Interface mutations in a nanobody designed against a Nostoc NTF2 family protein

An exposed helical aspartate, hydrogen-bonded to the binder's CDR2 loop, distinguished the site on the target, a nuclear transport factor 2 (NTF2) family protein from an unclassified Nostoc.

Target sequence: MSTRKVIENYYEYLNNGFAQGDLSKWVGIFAEDFVMDEQLAGRQEGVQPMAILADKMLEGYTKWIMHLRKVLVEGDQAFVLWEVEATTSNGVDINTKGANYYRVKNDKVVYLSNYHDSVPFNTDVAFTSMRT

Starting nanobody: QVQLQESGGGLVQPGGSLRLSCAASGSVSSILIIGWYRQVPGKERELVATISRRNLPVFADSARGRFTISRGNAKNTVYLQMNNLKPEDTAVYYCWSFDFSAREGETWGQGTQVTVSS

In silico complex, binder last:
């Protein structure tokens, strides 16, 4: 499977899984030794934090839709420009954009870091509660 | 504090099945994810399977398709059903949880031996 296809599946599984209330396909895209430097959640190591984050997203948001605007691929690396439409469980609408860097290995995401404006997420409790 | 107690280990022939149980007690409402790791002597502990509070399972590649993970009715007990067991599944199986009641977040059980041998 190409790096581009893994990235396309990442966004498909996230969007469909959130809409259906079942993020197991999305979590399944991460390697066991996955590492994330996520701007709200901080550094997370392993796939188990992603299962915890999936639970927290389904509890903390009523809407989560990612729009994949651009994908640039070089070997096993990808850089993605995205937009997000989200609504918190308390009814706060969030519409913003950001960028993700990915490394892919053996058809799994092994590393992710992202960059976005944190102000639109100032009422987030899902990602920010992952910080210890 | 969370306490974890495993049971159900034992000796089984290749191709057989075992069901491991992990009973959680103490601050169980703080558990975010719970499951099993295993350790072969001389090697590091490795993931087998975990299940989140909302029943999202995660499996190691070696376990996928052969093992299932579930919760009991009271949700304080987690089961690992192991089918089609192979000699390479021989290990000490540890219950493991991650919870927000402890500063470091991890709790380990004492382990239960699984031996797959003819």
């Amino acid at each position: 499977m190409s790096t581009r296809k893994v990235i396309e599946n990442y966004y498909e599984y996230l969007n469909n899984g959130f809409a259906q209330g079942d993020l197991s396909k999305w979590v399944g895209i991460f390697a066991e030794d996955f590492v994330m430097d996520e701007q709200l959640a901080g550094r997370q190591e392993g796939v188990q934090p992603m299962a915890i984050l999936a639970d927290k997203m389904l509890e903390g948001y009523t809407k989560w839709i990612m729009h994949l605007r651009k994908v640039l691929v070089e070997g096993d690396q990808a850089f993605v420009l995205w937009e997000v439409e989200a609504t918190t469980s308390n009814g706060v609408d969030i519409n913003t954009k950001g960028a993700n860097y990915y490394r892919v290995k053996n058809d799994k995401v092994v590393y992710l870091s992202n960059y976005h404006d944190s102000v639109p997420f100032n009422t987030d409790v899902a990602f920010t509660s992952m910080r210890t | 504090q969370v306490q974890l107690q495993e049971s159900g280990g034992g000796l089984v022939q290749p191709g057989g099945s075992l069901r491991l149980s992990c009973a959680a007690s103490g601050s169980v409402s703080s558990i975010l994810i719970i499951g099993w790791y295993r350790q072969v002597p001389g090697k590091e502990r490795e993931l087998v399977a975990t299940i989140s509070r909302r029943n999202l399972p995660v499996f190691a590649d070696s376990a996928r398709g052969r093992f299932t993970i579930s919760r009991g009715n009271a949700k304080n007990t987690v089961y690992l059903q192991m089918n089609n067991l192979k000699p390479e599944d021989t290990a000490v199986y540890y219950c493991w949880s991650f919870d927000f009641s402890a500063r470091e977040g991890e709790t380990w059980g004492q382990g239960t031996q699984v031996t797959v041998s003819s």

All structures and effects on binding were computed, with outcomes reflecting a prediction model's assessment of the interface. Residues were numbered sequentially along each chain, without an antibody numbering scheme.

That aspartate, target D55, bonded to binder S52 and the backbone of R53 and R54. Binder L56 lay against target S24 and V27, and binder V58 against target V47. Target Q48 met binder I33, L47 and T50, while target I52 met binder L32, I33 and F98. Each variant was made from, and compared with, the best design so far, termed the template.

Variant 1. L32I, I33V and L56R together ranked far lower than the starting template. No reliable complex was predicted. The CDR1 mutations were conservative, whereas L56R brought a charge to the hydrophobic target V27, making it the likeliest cause, though it was not tested alone.

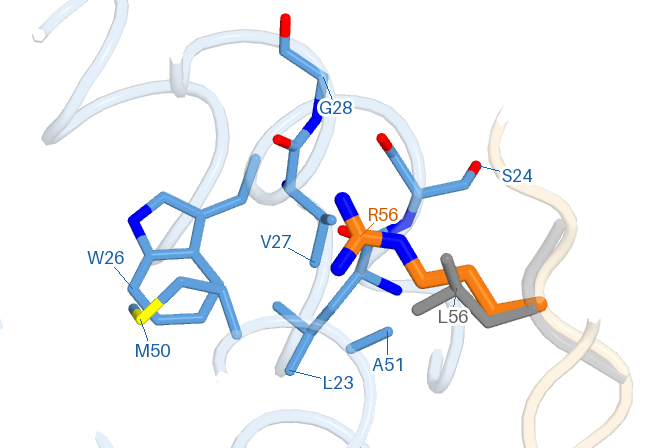
L56R overlaid on the template pose near target L23, S24, V27 and A51, with the old side chain gray, the new one orange and target residues blue. Here and below, any dashes link polar atoms that lie close in one sampled model; the description keeps to bonds found in a majority of the models.

Variant 2. S52Y underperformed heavily in silico. The small CDR2 serine had hydrogen-bonded to target D55, and the variant could not be placed with confidence. Tyrosine retained a hydroxyl, but its ring probably held that group too far out and crowded the helix.

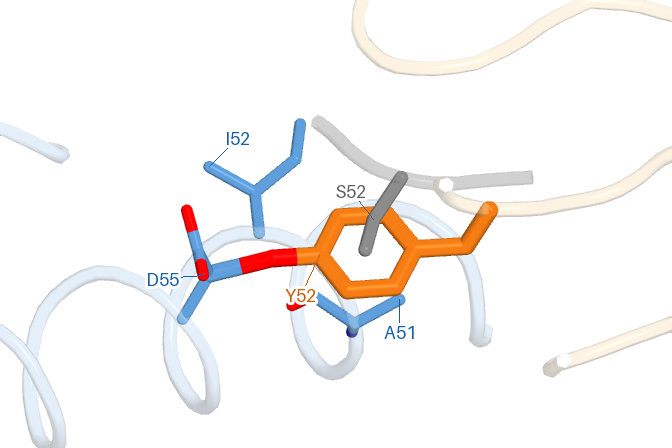
S52Y beside target A51, I52 and D55.

Variant 3. F59Y ranked about level with the template and was not kept. Both rings only grazed target E32 from the end of CDR2, so the added hydroxyl apparently found no useful partner.

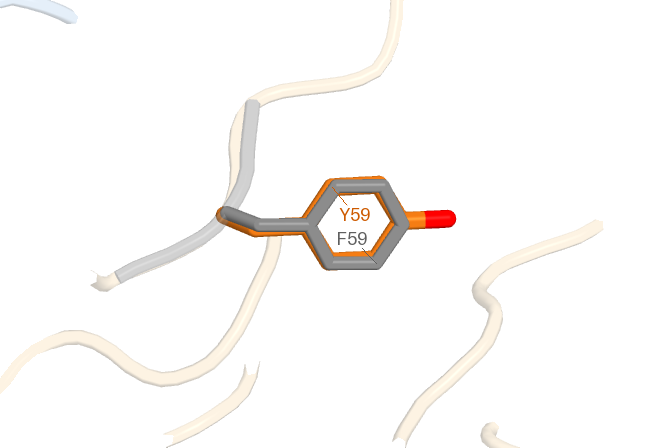
F59Y, with no target residue near enough to be drawn.

Variant 4. V28T with L56P ranked far lower. Binder V28 in CDR1 had made no consistent contact, whereas L56 had covered target S24 and V27. Proline may have reduced that cover and distorted CDR2, but the variant gave no dependable pose in which to check.

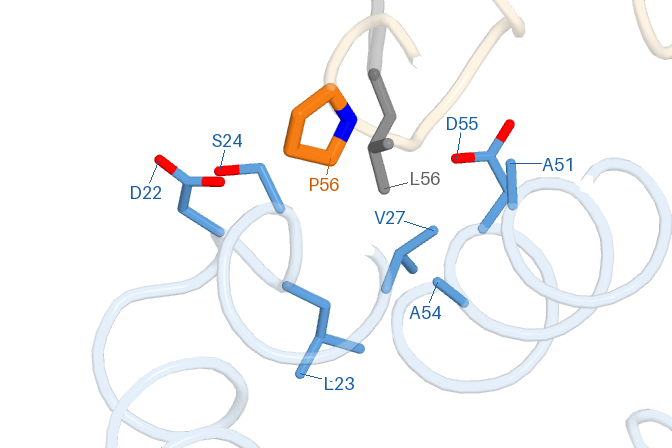
L56P overlaid on the template pose near target L23, S24, V27 and A54.

Variant 5. W96T outperformed the template in silico and replaced it. The CDR3 tryptophan had brushed target Q48, and threonine made no stable contact. Elsewhere, binder T50 gained a hydrogen bond to Q48 and binder L56 reached target L23, while binder I33 and L47 lost their packing against Q48. The benefit therefore seemed indirect, perhaps a resettling that favored CDR2.

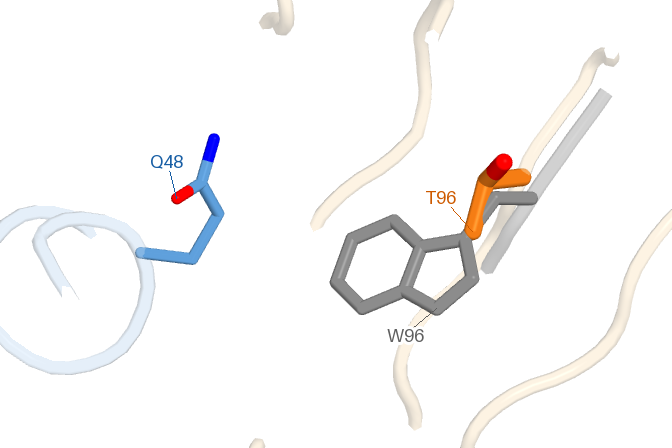
W96T beside target Q48.

Variant 6. V58S ranked far below the new template. The CDR2 valine had rested on target V47, and with serine the binding mode became uncertain. This single mutation suggested that the contact needed nonpolar bulk, which a small hydroxyl side chain could not supply.

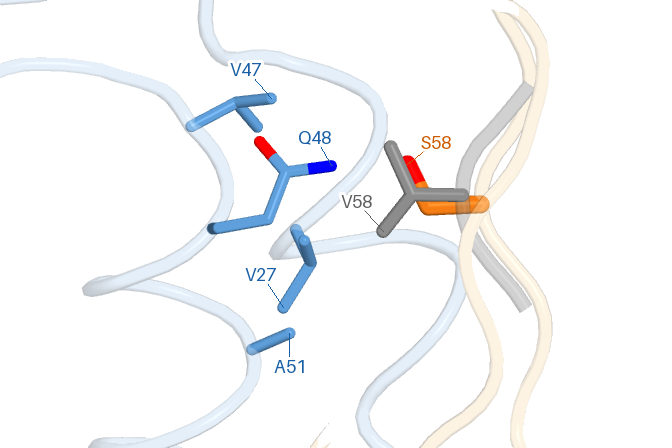
V58S overlaid on the template pose near target V27, V47, Q48 and A51.

Variant 7. The CDR2 combination T50S, R53K and L56A underperformed by a wide margin in silico. No credible pose emerged. T50 had both packed against and bonded to target Q48, and L56 had covered target L23, S24 and V27, so shortening them plausibly removed packing surface. R53 had bound target D55 through its backbone, which lysine could in principle also do.

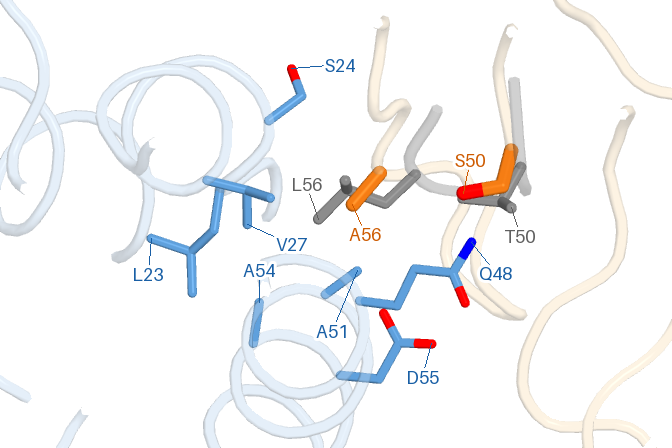
L56A and T50S with target L23, S24, V27 and Q48.

Variant 8. With F59L, the ranking was essentially unchanged and the template stayed. Leucine gave up the marginal contact with target E32 at no evident cost, suggesting that the aromatic ring contributed little.

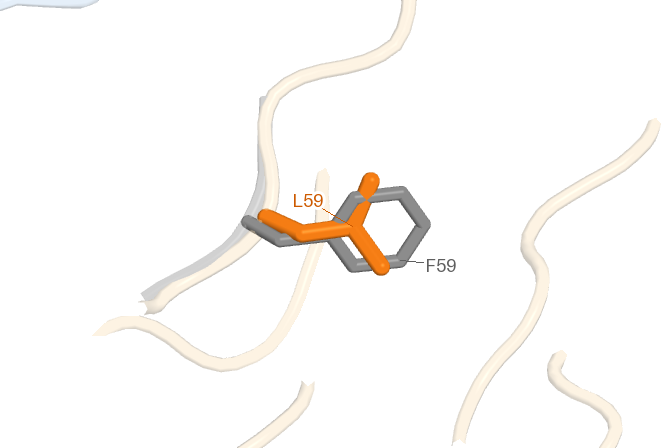
F59L, with no target residue within drawing range.

Variant 9. R54S, P57G and S101N together ranked far lower. Of the original residues, only R54 had consistently engaged the target, bonding to D55 through its backbone and lying along D55 and L58. Loss of that long side chain, or a glycine loosening CDR2, could have explained why no trustworthy complex was obtained.

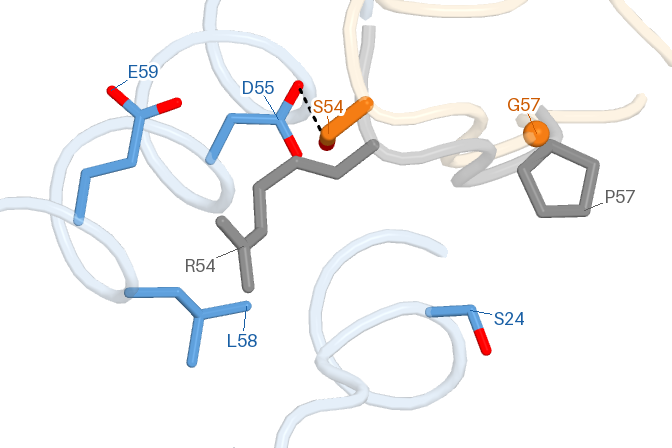
R54S and P57G with target S24, D55, L58 and E59.

Variant 10. Pairing L56D with E104M led to severe underperformance in silico. The variant's placement was unresolved. E104 in CDR3 had lacked a steady partner, so suspicion fell on L56D: burying a carboxylate against target L23 and V27 would be costly, and the nearby target D55 might repel it.

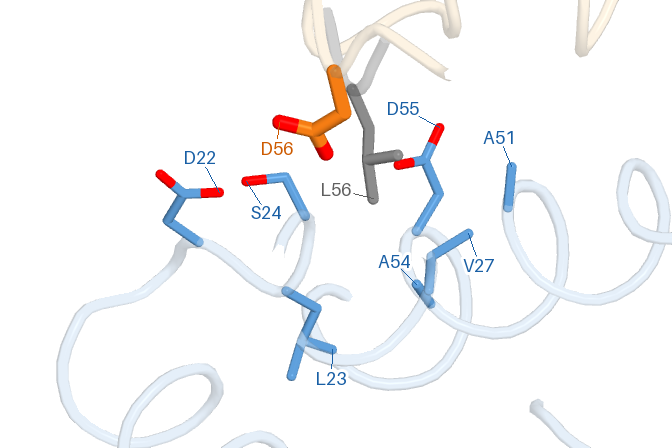
L56D overlaid on the template pose near target D22, L23, V27 and D55.

Variant 11. A102F ranked on a par with the template and was not carried forward. The CDR3 alanine had made no lasting contact, while phenylalanine packed against target P49 and I52. The contacts did not explain why this added hydrophobic surface brought no gain.

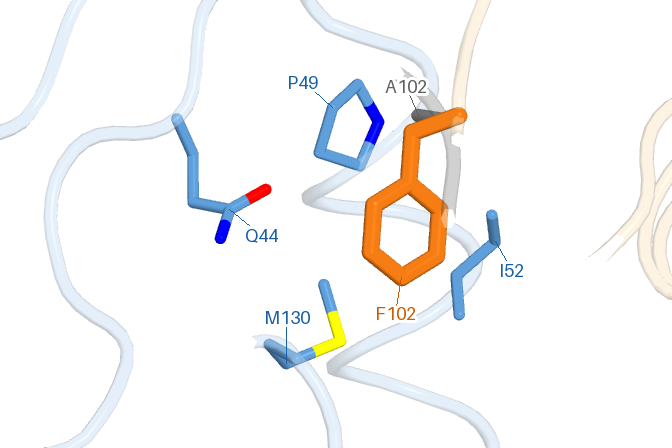
A102F among target Q44, P49, I52 and M130.

Variant 12. A variant carrying L56F, F98V and R103L ranked far lower. It had no well-defined pose. Neither F98 nor R103 in CDR3 had steadily touched the target in this template. Phenylalanine kept position 56 hydrophobic, but its rigid ring may have fitted poorly against target L23, S24 and V27, although an effect on CDR3 conformation could not be excluded.

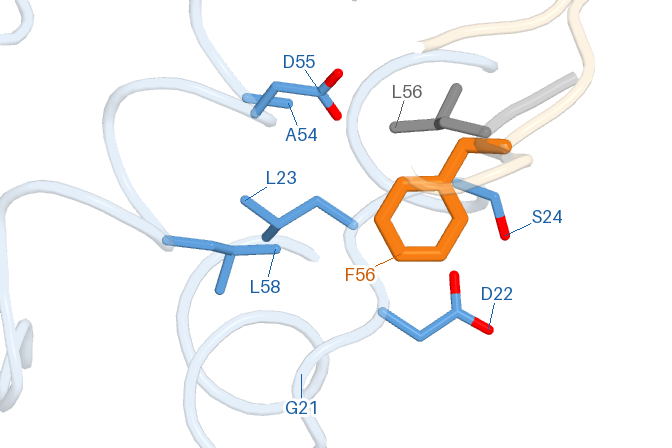
L56F overlaid on the template pose near target D22, L23, S24 and A54.

Variant 13. F59R with E104G performed comparably in silico, and neither mutation was retained. Arginine lost the faint contact with target E32 and formed no salt bridge despite its opposite charge. Binder position 104 stayed disengaged, consistent with both positions being peripheral.

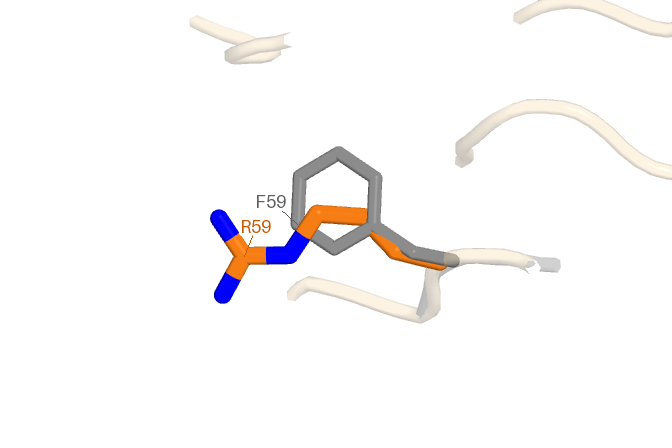
F59R, with no target residue close enough to show.

Variant 14. L56I with P57T ranked higher and became the template. Isoleucine kept leucine's contacts with target L23, S24 and V27 and added D22, A51 and A54. T57 made a backbone hydrogen bond to target S24, where proline, which lacks an amide hydrogen, had made no steady contact. A better-fitting branched side chain and a newly available backbone donor were both plausible contributors, and their effects were not separated.

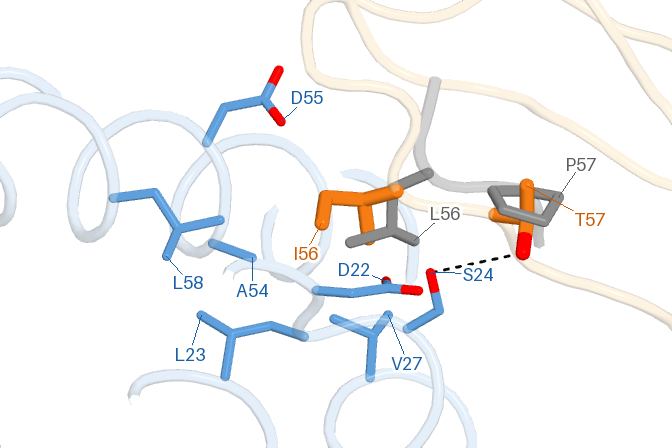
L56I and P57T with target D22, L23, S24, V27 and A54.

Variant 15. R54Y greatly underperformed this template in silico. Tyrosine preserved the backbone hydrogen bond to target D55 and the packing against D55, L58 and E59, so the contacts did not account for the drop. One possibility was that arginine's positive charge complemented the acidic D55 and E59 even without a defined salt bridge.

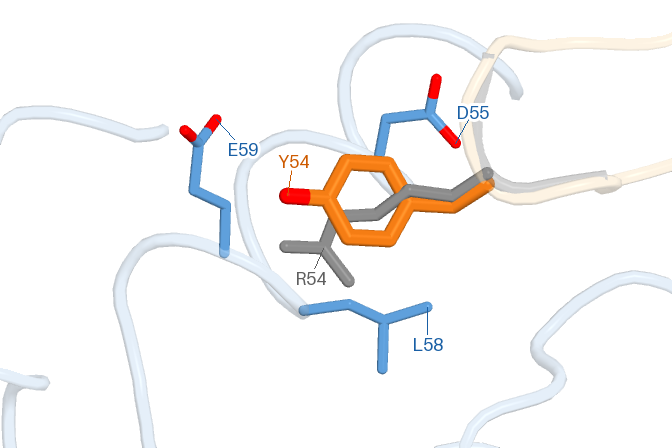
R54Y beside target D55, L58 and E59.

Variant 16. L32N, S52T and F100E together ranked about the same, leaving the template in place. N32 still lay against target I52, and T52 kept the hydrogen bond to target D55 while adding packing on A51 and D55. In CDR3, position 100 exchanged a glancing contact with target T132 for one with K56. Threonine thus appeared acceptable at 52, although gains and losses might have cancelled.

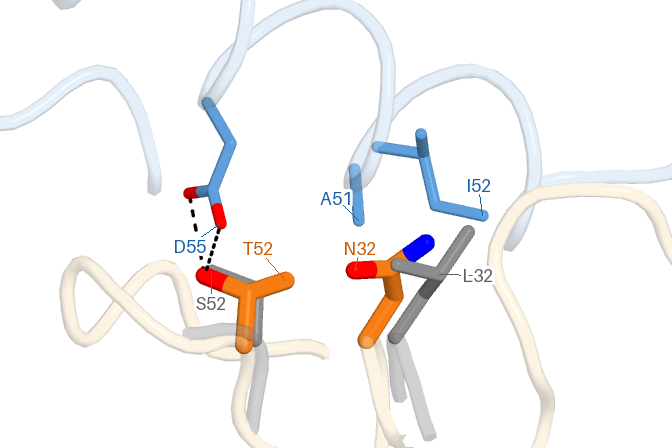
S52T and L32N with target A51, I52 and D55.

Variant 17. Combining R54P, T57G and F100M gave a far lower rank. No convincing complex was modelled. Proline removed the charge and amide hydrogen of R54 beside target D55, and glycine may have loosened the backbone that bonded to target S24. F100 had only skimmed target T132, making its replacement a less likely cause.

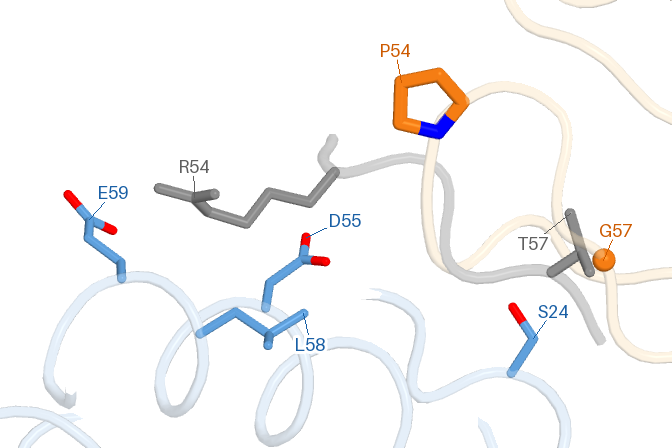
R54P and T57G overlaid on the template pose near target S24, D55, L58 and E59.

Variant 18. L32N, F100E and the reversion T96W outperformed the template in silico and were adopted. N32 maintained contact with target I52, and W96 packed against target Q48, which threonine had not engaged. E100 replaced the slight touch on target T132 with a salt bridge to K56. Variant 16 had shared L32N and F100E without a gain, so tryptophan may have helped position CDR3 for that bridge. However, the two variants also differed at position 52, and no single mutation could be credited.

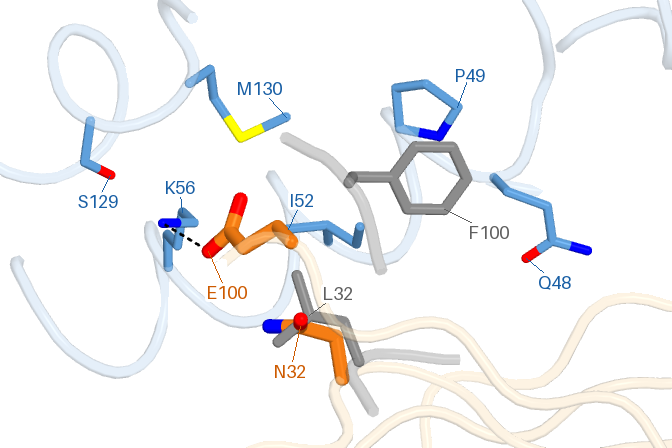
F100E and L32N with target Q48, I52, K56 and M130.

Variant 18 was the best design overall, ranking far higher than the start with a confidently predicted interface. Its net mutations were L32N, L56I, P57T and F100E.

Final nanobody: QVQLQESGGGLVQPGGSLRLSCAASGSVSSINIIGWYRQVPGKERELVATISRRNITVFADSARGRFTISRGNAKNTVYLQMNNLKPEDTAVYYCWSFDESAREGETWGQGTQVTVSS

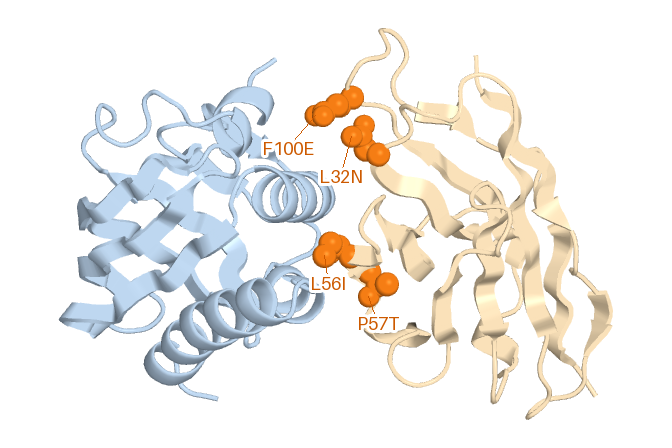
The final complex, with the target pale blue, the binder pale orange and side chains differing from the start as orange spheres.

Against this target, the predictions favored an interface carried by CDR2. Target D55 was best served by a small hydroxyl residue at binder position 52, backbone hydrogen bonds from 53 and 54, and arginine at 54. The patch around target L23, V27, A51 and A54 suited a branched aliphatic residue at 56, with isoleucine ranking best alongside a T57 whose backbone bonded to target S24. Target V47 called for a nonpolar partner such as binder V58. Around this core, the preferred design placed binder I33, T50 and W96 on target Q48, binder N32, I33 and F98 on target I52, and an acidic residue at 100 opposite target K56. The preference at 96 appeared to depend on the surrounding sequence.

The predictions disfavored tyrosine at 52 or 54 and serine at 58. Variants with a charged residue, alanine, proline or phenylalanine at 56, serine or proline at 54, or glycine at 57 also ranked far lower, though always with accompanying mutations. The substitutions tried at 59 and 102 offered no predicted advantage, even when they added contact with the target.